Scientist: The target is a bacterial carrier domain-containing protein.

Its sequence is: MPDSTKLEHRIAALFSDKLNVQVPSLETDLIETGLVDSLTFVEFLAHLEQDFAIHVSLEDLEIDHFRTITSIAAFVATKSHNGIRASARK

The starting binder is: SEREERRAIFGQLLRFFVLVRKYVEAEVAPAVLASTSERVYRRLRREKVRFNRAGGRVKDLPAFMARVARQVRRMVERAKAGGDGEEDDEDDQ

Structure prediction before any mutation:
């Protein structure tokens, strides 16, 4: 299993480095705080797919998956653990 | 509540904007994909700001999404026709 702590920090770095969003803690609710709006999340998802070589489908777009960095990391771990490769999917 | 409505708007717009991204990626040639995507995202940002300033509610989302989808379709058709989209209009509707 991927180390979730390292995943969480990589995801935090995506927000800070690619989107210029500083998330105060791994458990900060990104939606309720307004730190990230829906369009910024789309940009985030594009980076997430590239950096982690995963595919995010419309079925995957449950808000609870993406409320916190911790939940995002769990989602990424699930997609990566299933052994699905982007090239194999398409 | 107001918080629940904000969350609903967030979720619906997220799904809609992902669909727009996938539509652009599917329709636009690789050579112009980056420039076309940038123009589309700029349009989405402007329209979302307008929606927020107008006090947009969940009930307003279908009309918003339909209008934005028409704008994006037009932008993509221009890109497919040879990229003659150097002028980024604010609103064609």
């Amino acid at each position: 299993m991927p180390d979730s702590t390292k995943l969480e920090h990589r995801i935090a770095a995506l927000f800070s480095d690619k989107l210029n969003v500083q998330v105060p803690s791994l458990e900060t609710d990104l939606i309720e705080t307004g730190l990230v709006d829906s369009l910024t999340f789309v940009e985030f998802l594009a980076h997430l797919e590239q950096d982690f070589a995963i595919h995010v489908s419309l079925e995957d777009l449950e808000i609870d998956h993406f409320r916190t960095i911790t939940s995002i990391a769990a989602f990424v771990a699930t997609k990566s653990h299933n052994g699905i490769r982007a090239s194999a999917r398409k | 509540s107001e918080r629940e409505e904000r969350r609903a708007i967030f979720g619906q717009l997220l799904r809609f904007f992902v669909l727009v991204r996938k539509y652009v990626e599917a329709e636009v040639a690789p050579a112009v994909l980056a420039s076309t995507s940038e123009r589309v995202y700029r349009r989405l940002r402007r329209e979302k700001v307008r929606f927020n300033r107008a006090g947009g509610r969940v009930k307003d989302l279908p009309a918003f999404m339909a209008r934005v989808a028409r704008q994006v379709r037009r932008m993509v058709e221009r890109a497919k026709a040879g990229g003659d989209g150097e002028e980024d209009d604010e609103d064609d509707q």

Colleague: All the structures and binding effects here come from computational prediction, not from measurements at the bench.

Scientist: The first step is R15K+V18F, in the binder's first helix. R15 lies against the target's L61 and hydrogen-bonds to its backbone, while V18 touches the target's L58 and L61. What happens?

Colleague: The design is a far better predicted binder and becomes the baseline. K15 gives up the hydrogen bond but lies along L58 and L61. F18 keeps valine's contacts and also reaches the target's V56 and S57. The ring probably covers this hydrophobic patch more fully, though the paired changes can't be credited separately.

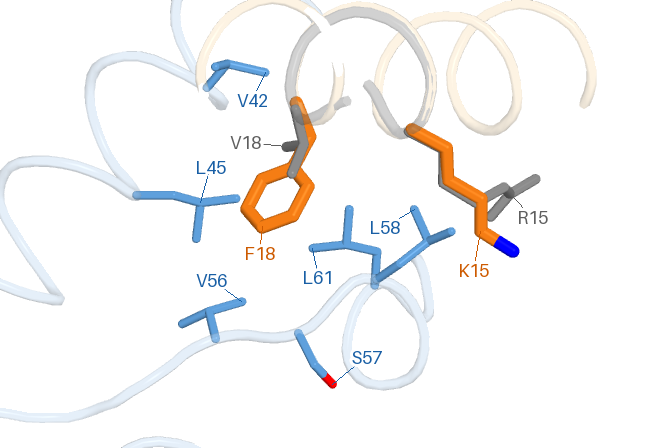
R15K+V18F beside the target's V56, S57, L58 and L61, with old side chains in gray, new ones in orange and target residues in blue. Dashes in these pictures mark polar contacts in a single prediction; only those that persist from model to model count as bonds in the text.

Scientist: What about L14K? The binder's L14 rests against the target's F41 and L61.

Colleague: It ranks far worse, so leucine stays. The prediction finds no reliable placement for the binder, leaving no new contacts to interpret. Burying a charge between hydrophobic side chains is likely too costly.

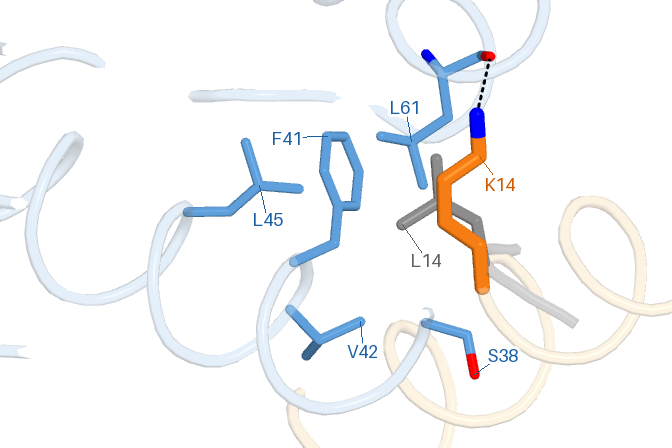
L14K with the target's F41, V42, L45 and L61.

Scientist: And K15I, where the binder's lysine runs along the target's L58 and L61?

Colleague: The ranking is about level, and the baseline keeps K15. Isoleucine only grazes those leucines. Elsewhere, the binder's R6 loses its salt bridge to the target's E32, and the binder's R7 leaves the target's I63. These contacts seem dispensable in this setting.

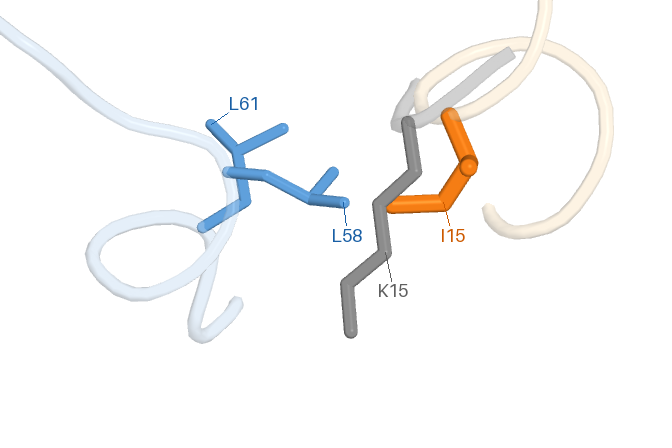
K15I next to the target's L58 and L61.

Scientist: Next is R6E+L44Y. The binder's R6 forms that bridge with E32, and L44, in its second helix, touches the target's L39.

Colleague: This is a far poorer predicted binder, and neither change is kept. E6 has no lasting target contact. Y44 still meets L39 and hydrogen-bonds to the target's S38, while the binder's F17 loses S38. Glutamate may be repelled by E32, or tyrosine may crowd F17, but this step can't distinguish the two.

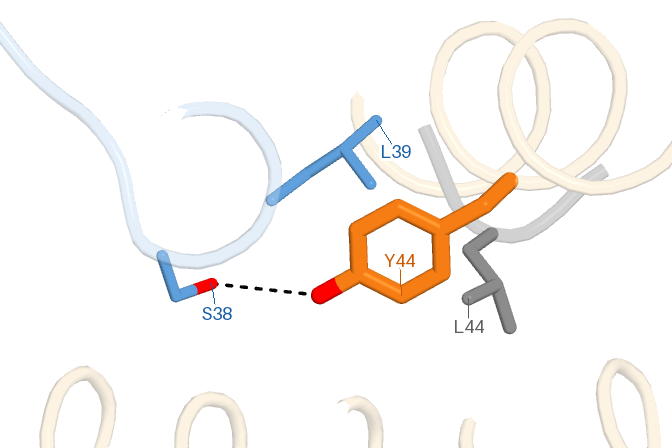
L44Y with the target's S38 and L39.

Scientist: How does L14W fare, replacing the binder's leucine against the target's F41 and L61?

Colleague: It ranks better, and W14 joins the baseline. Tryptophan keeps both contacts and extends to the target's S38, E62, I63 and F66, although the binder's R6 loses its bridge and its L19 leaves the target's L58. Together with the lysine result, this suggests a roomy site that favors a large, mostly nonpolar side chain.

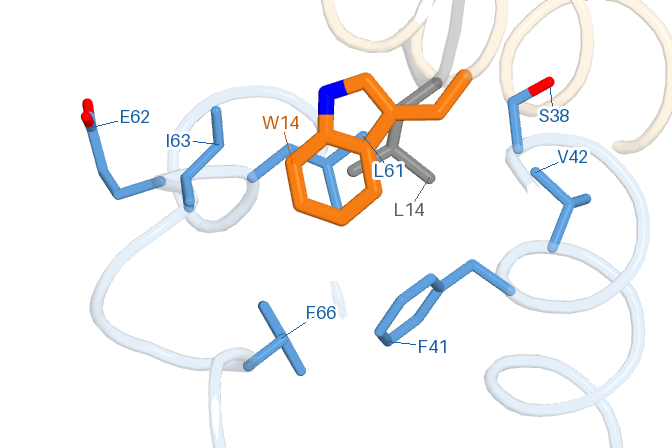
L14W among the target's S38, F41, L61, E62, I63 and F66.

Scientist: Now R21M+Y41L. The binder's R21 touches the target's V42 and A46 and forms a salt bridge with E49. Its Y41 lies against the target's L39 and E43.

Colleague: The pair ranks worse and is dropped. M21 retains only V42, and L41 only E43. The binder's L19 regains L58, but its W14 loses S38. The missing salt bridge or the reduced cover over L39 could each be responsible.

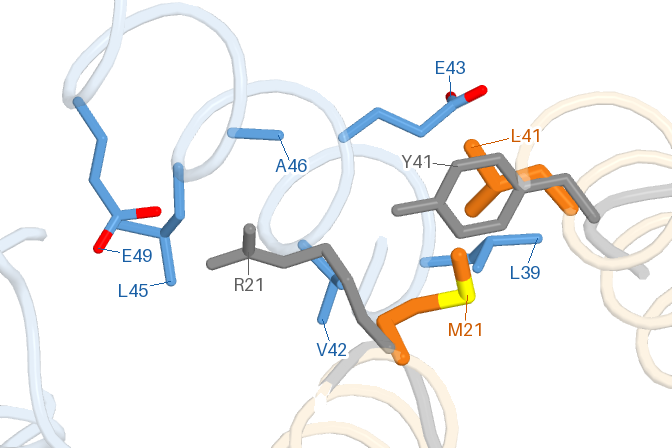
R21M+Y41L near the target's L39, V42, E43, A46 and E49.

Scientist: What does F18S do? In this baseline, the binder's F18 touches the target's L45, V56, S57, L58 and L61.

Colleague: It gives a far poorer predicted binder, with no dependable docking arrangement, so F18 remains. A small, polar serine presumably leaves the hydrophobic patch unfilled.

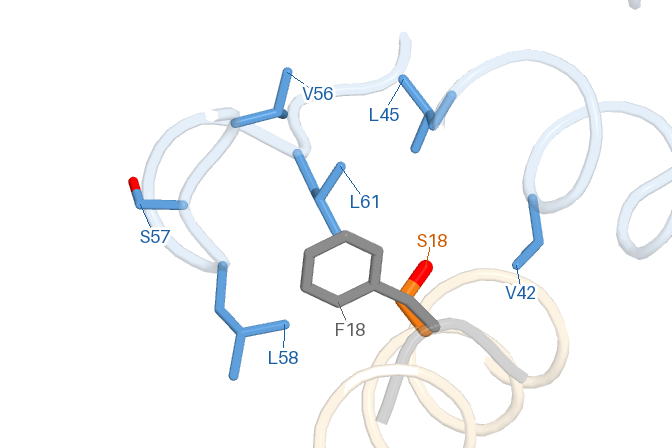
F18S with the target's L45, V56, S57, L58 and L61.

Scientist: And K15M? The binder's lysine still lies along the target's L58 and L61.

Colleague: That ranks far worse, and lysine is retained. Methionine touches the same leucines, while the binder's W14 loses S38. The contacts don't explain so large a drop, especially as uncharged isoleucine is tolerated here in the earlier baseline with L14.

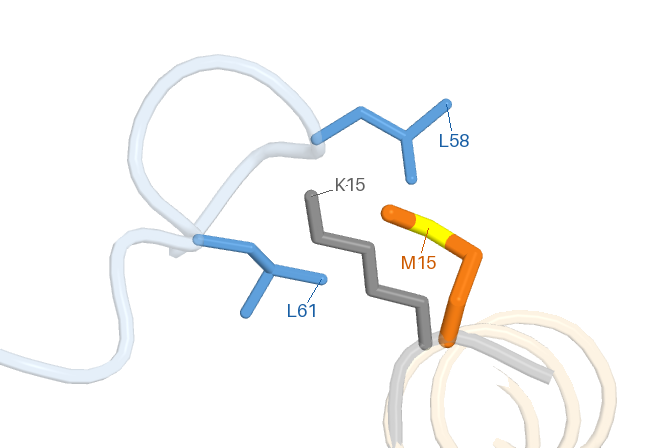
K15M beside the target's L58 and L61.

Scientist: Then comes F10L+R45K. The binder's F10 sits against the target's I31, D37, S38 and F41. Its R45 forms a salt bridge with D37, touches L39 and hydrogen-bonds to T40.

Colleague: The result is a far poorer predicted binder, so the baseline stands. L10 keeps I31 and S38 and gains the target's I63, but loses D37 and F41. K45 holds only L39. The binder's W14 also loses L61 and E62, and its Y41 loses E43. Either change might unsettle the interface.

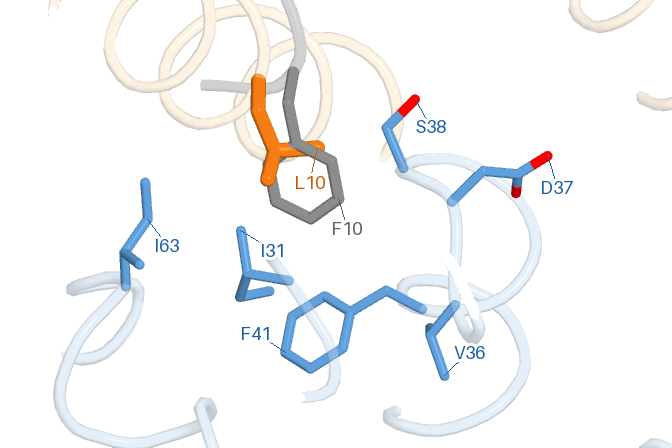
F10L with the target's I31, D37, S38, F41 and I63.

Scientist: What about F10L alone, at that same site on the target's I31, D37, S38 and F41?

Colleague: It also ranks far worse, and F10 stays. Leucine again trades D37 and F41 for I63, while the binder's R45 exchanges its hydrogen bond to T40 for a bridge to E43. This change is enough for a large drop, probably because leucine lacks the ring's reach and flat surface against F41.

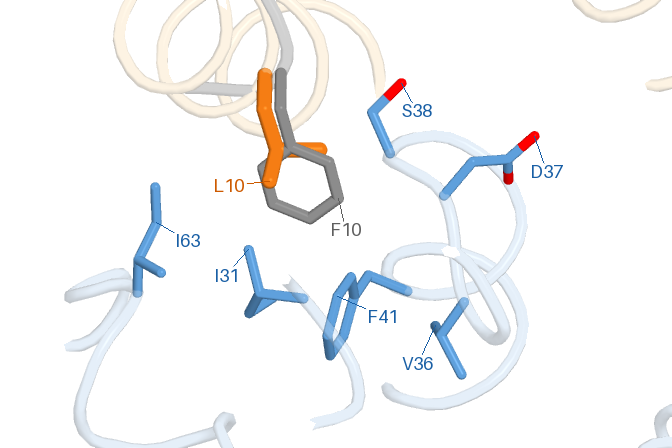
F10L on its own, near the target's I31, D37, S38 and F41.

Scientist: And R45H? The binder's arginine engages the target's D37, L39 and T40.

Colleague: The design is a far poorer predicted binder, so arginine is kept. Histidine just brushes L39, with neither the salt bridge nor the hydrogen bond. Shorter and mostly uncharged, it seems unable to serve this acidic, polar spot.

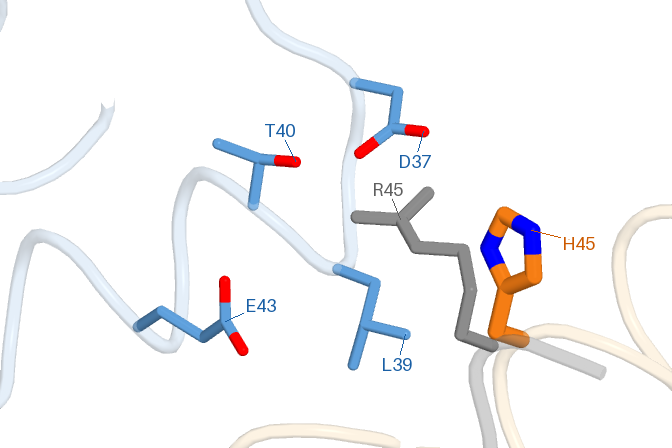
R45H beside the target's D37, L39 and T40.

Scientist: Next is G11L, in the binder's first helix. The glycine has no consistent contact with the target.

Colleague: This one ranks better and is carried into the baseline. L11 makes only faint contact with the target's L61 and I63. Around it, the binder's W14 gains L45, L19 regains L58, and R21 hydrogen-bonds to the backbone of V42, while Y41 loses L39. Leucine favors a helix more than glycine does, so it may help by steadying the helix that carries these contacts.

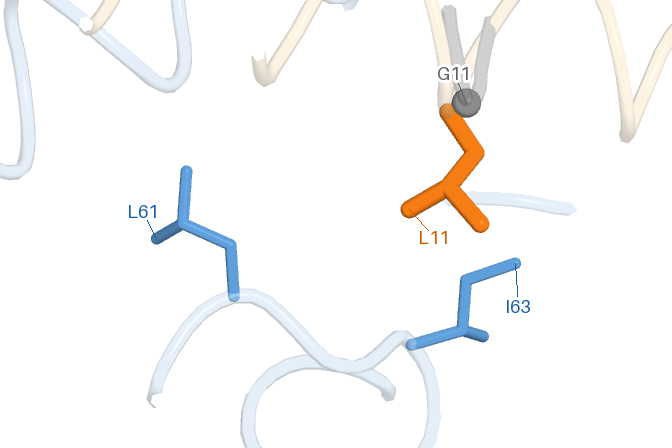
G11L near the target's L61 and I63.

Scientist: How about F17M? The binder's F17 rests on the target's S38 and L39.

Colleague: It is a poorer predicted binder and isn't adopted. Methionine keeps L39 but loses S38. Nearby, the binder's L11 settles against I63, W14 loses E62, and R45 swaps T40 for a bridge to E43. A flexible chain may fit this surface less well than a rigid ring.

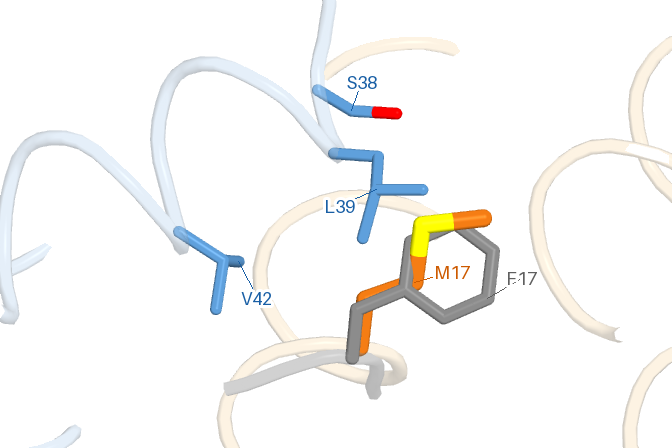
F17M with the target's S38, L39 and V42.

Scientist: What happens with F18L, where the binder's ring spans the target's L45, V56, S57, L58 and L61?

Colleague: It ranks far worse, leaving F18 in place. Leucine touches V42, L58 and L61 but misses L45, V56 and S57. The binder's W14 also loses E62, and its K22 loses a salt bridge to E49. Considering valine and serine too, hydrophobicity alone seems insufficient, and the site probably needs the ring's size and shape.

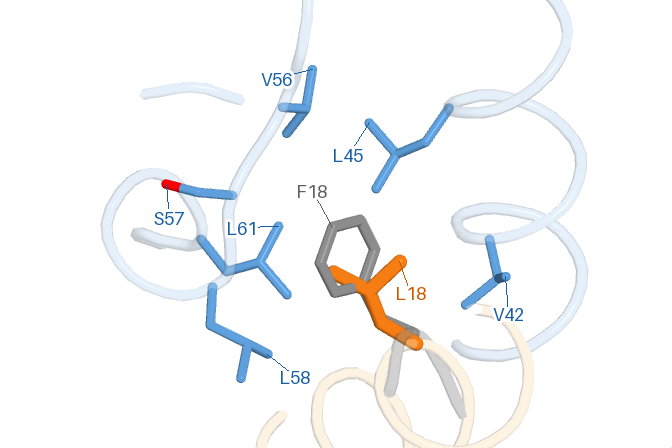
F18L among the target's V42, L45, V56, S57, L58 and L61.

Scientist: And F17Y, at the binder's phenylalanine on the target's S38 and L39?

Colleague: Tyrosine makes it a poorer predicted binder, so the baseline keeps F17. Y17 preserves both contacts and adds V42, and the binder's R45 gains a bridge to E43. Those contacts don't account for the drop. The hydroxyl may be partly buried without a partner, but that is only a guess.

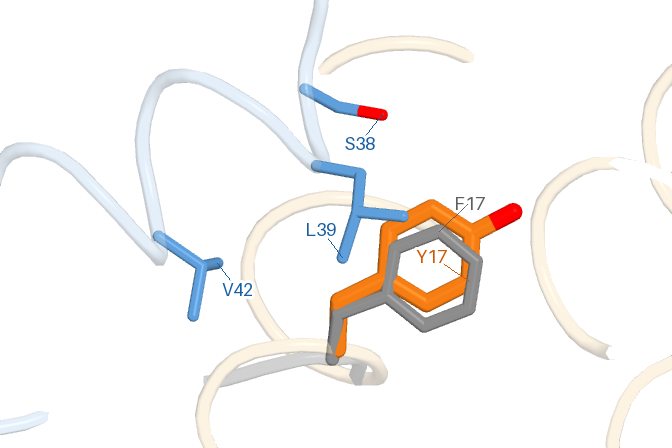
F17Y beside the target's S38, L39 and V42.

Scientist: What about R21E? The binder's R21 touches the target's V42 and A46, hydrogen-bonds to the V42 backbone and pairs with E49.

Colleague: It ranks worse, and R21 stays. Glutamate keeps only the nonpolar contact with V42, though the binder's Y41 regains L39 and hydrogen-bonds to E43. As with methionine here, the bridge to E49 is gone, which suggests that a long, positive side chain suits this position.

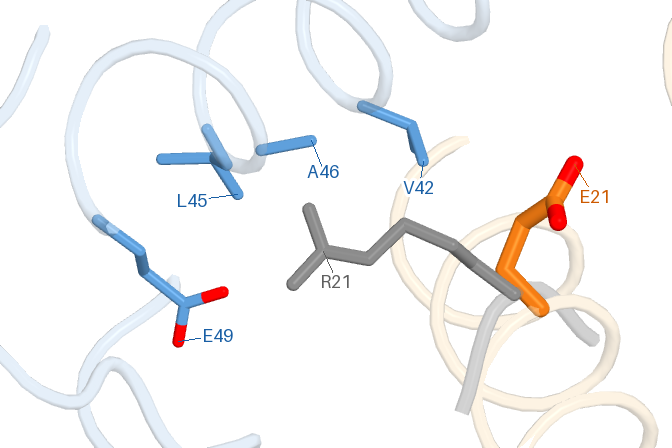
R21E with the target's V42, A46 and E49.

Scientist: Which design comes out best overall?

Colleague: The one carrying G11L+L14W+R15K+V18F, a far better predicted binder than the starting design.

Its sequence is: SEREERRAIFLQLWKFFFLVRKYVEAEVAPAVLASTSERVYRRLRREKVRFNRAGGRVKDLPAFMARVARQVRRMVERAKAGGDGEEDDEDDQ

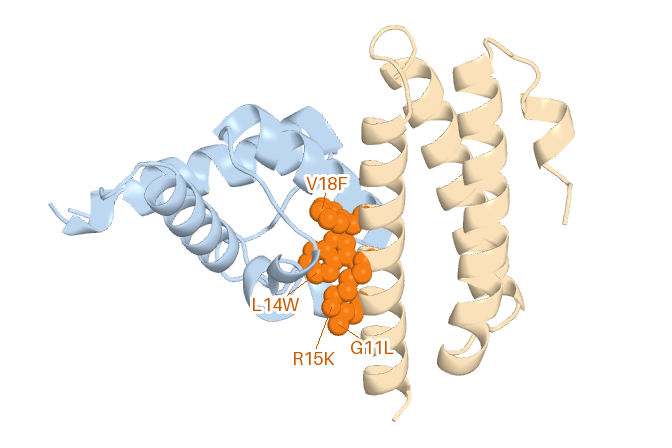
The final complex, with the target in pale blue, the binder in pale orange and side chains that differ from the start as orange spheres.

Scientist: So what does this target want from a binder?

Colleague: The predictions favor large aromatic side chains along the binder's first helix. F10 covers the target's I31 and F41, W14 sits among F41, L45, L61 and F66, F17 rests on S38 and L39, and F18 spans the patch from L45 to V56, L58 and L61. Leucine is preferred to glycine at binder position 11, perhaps for helix stability.

Around that core, they favor long, positive side chains facing the target's acidic residues, particularly the binder's R45 at D37 and R21 at E49. The binder's R7, K22 and K48 also form modelled salt bridges, but no step changes them.

They disfavor lysine at binder position 14, smaller side chains at 10 and 18, methionine or tyrosine at 17, glutamate at 21 and histidine at 45. Methionine at 15 also ranks far worse despite keeping lysine's contacts, so touching the same target residues is no guarantee of the same predicted binding.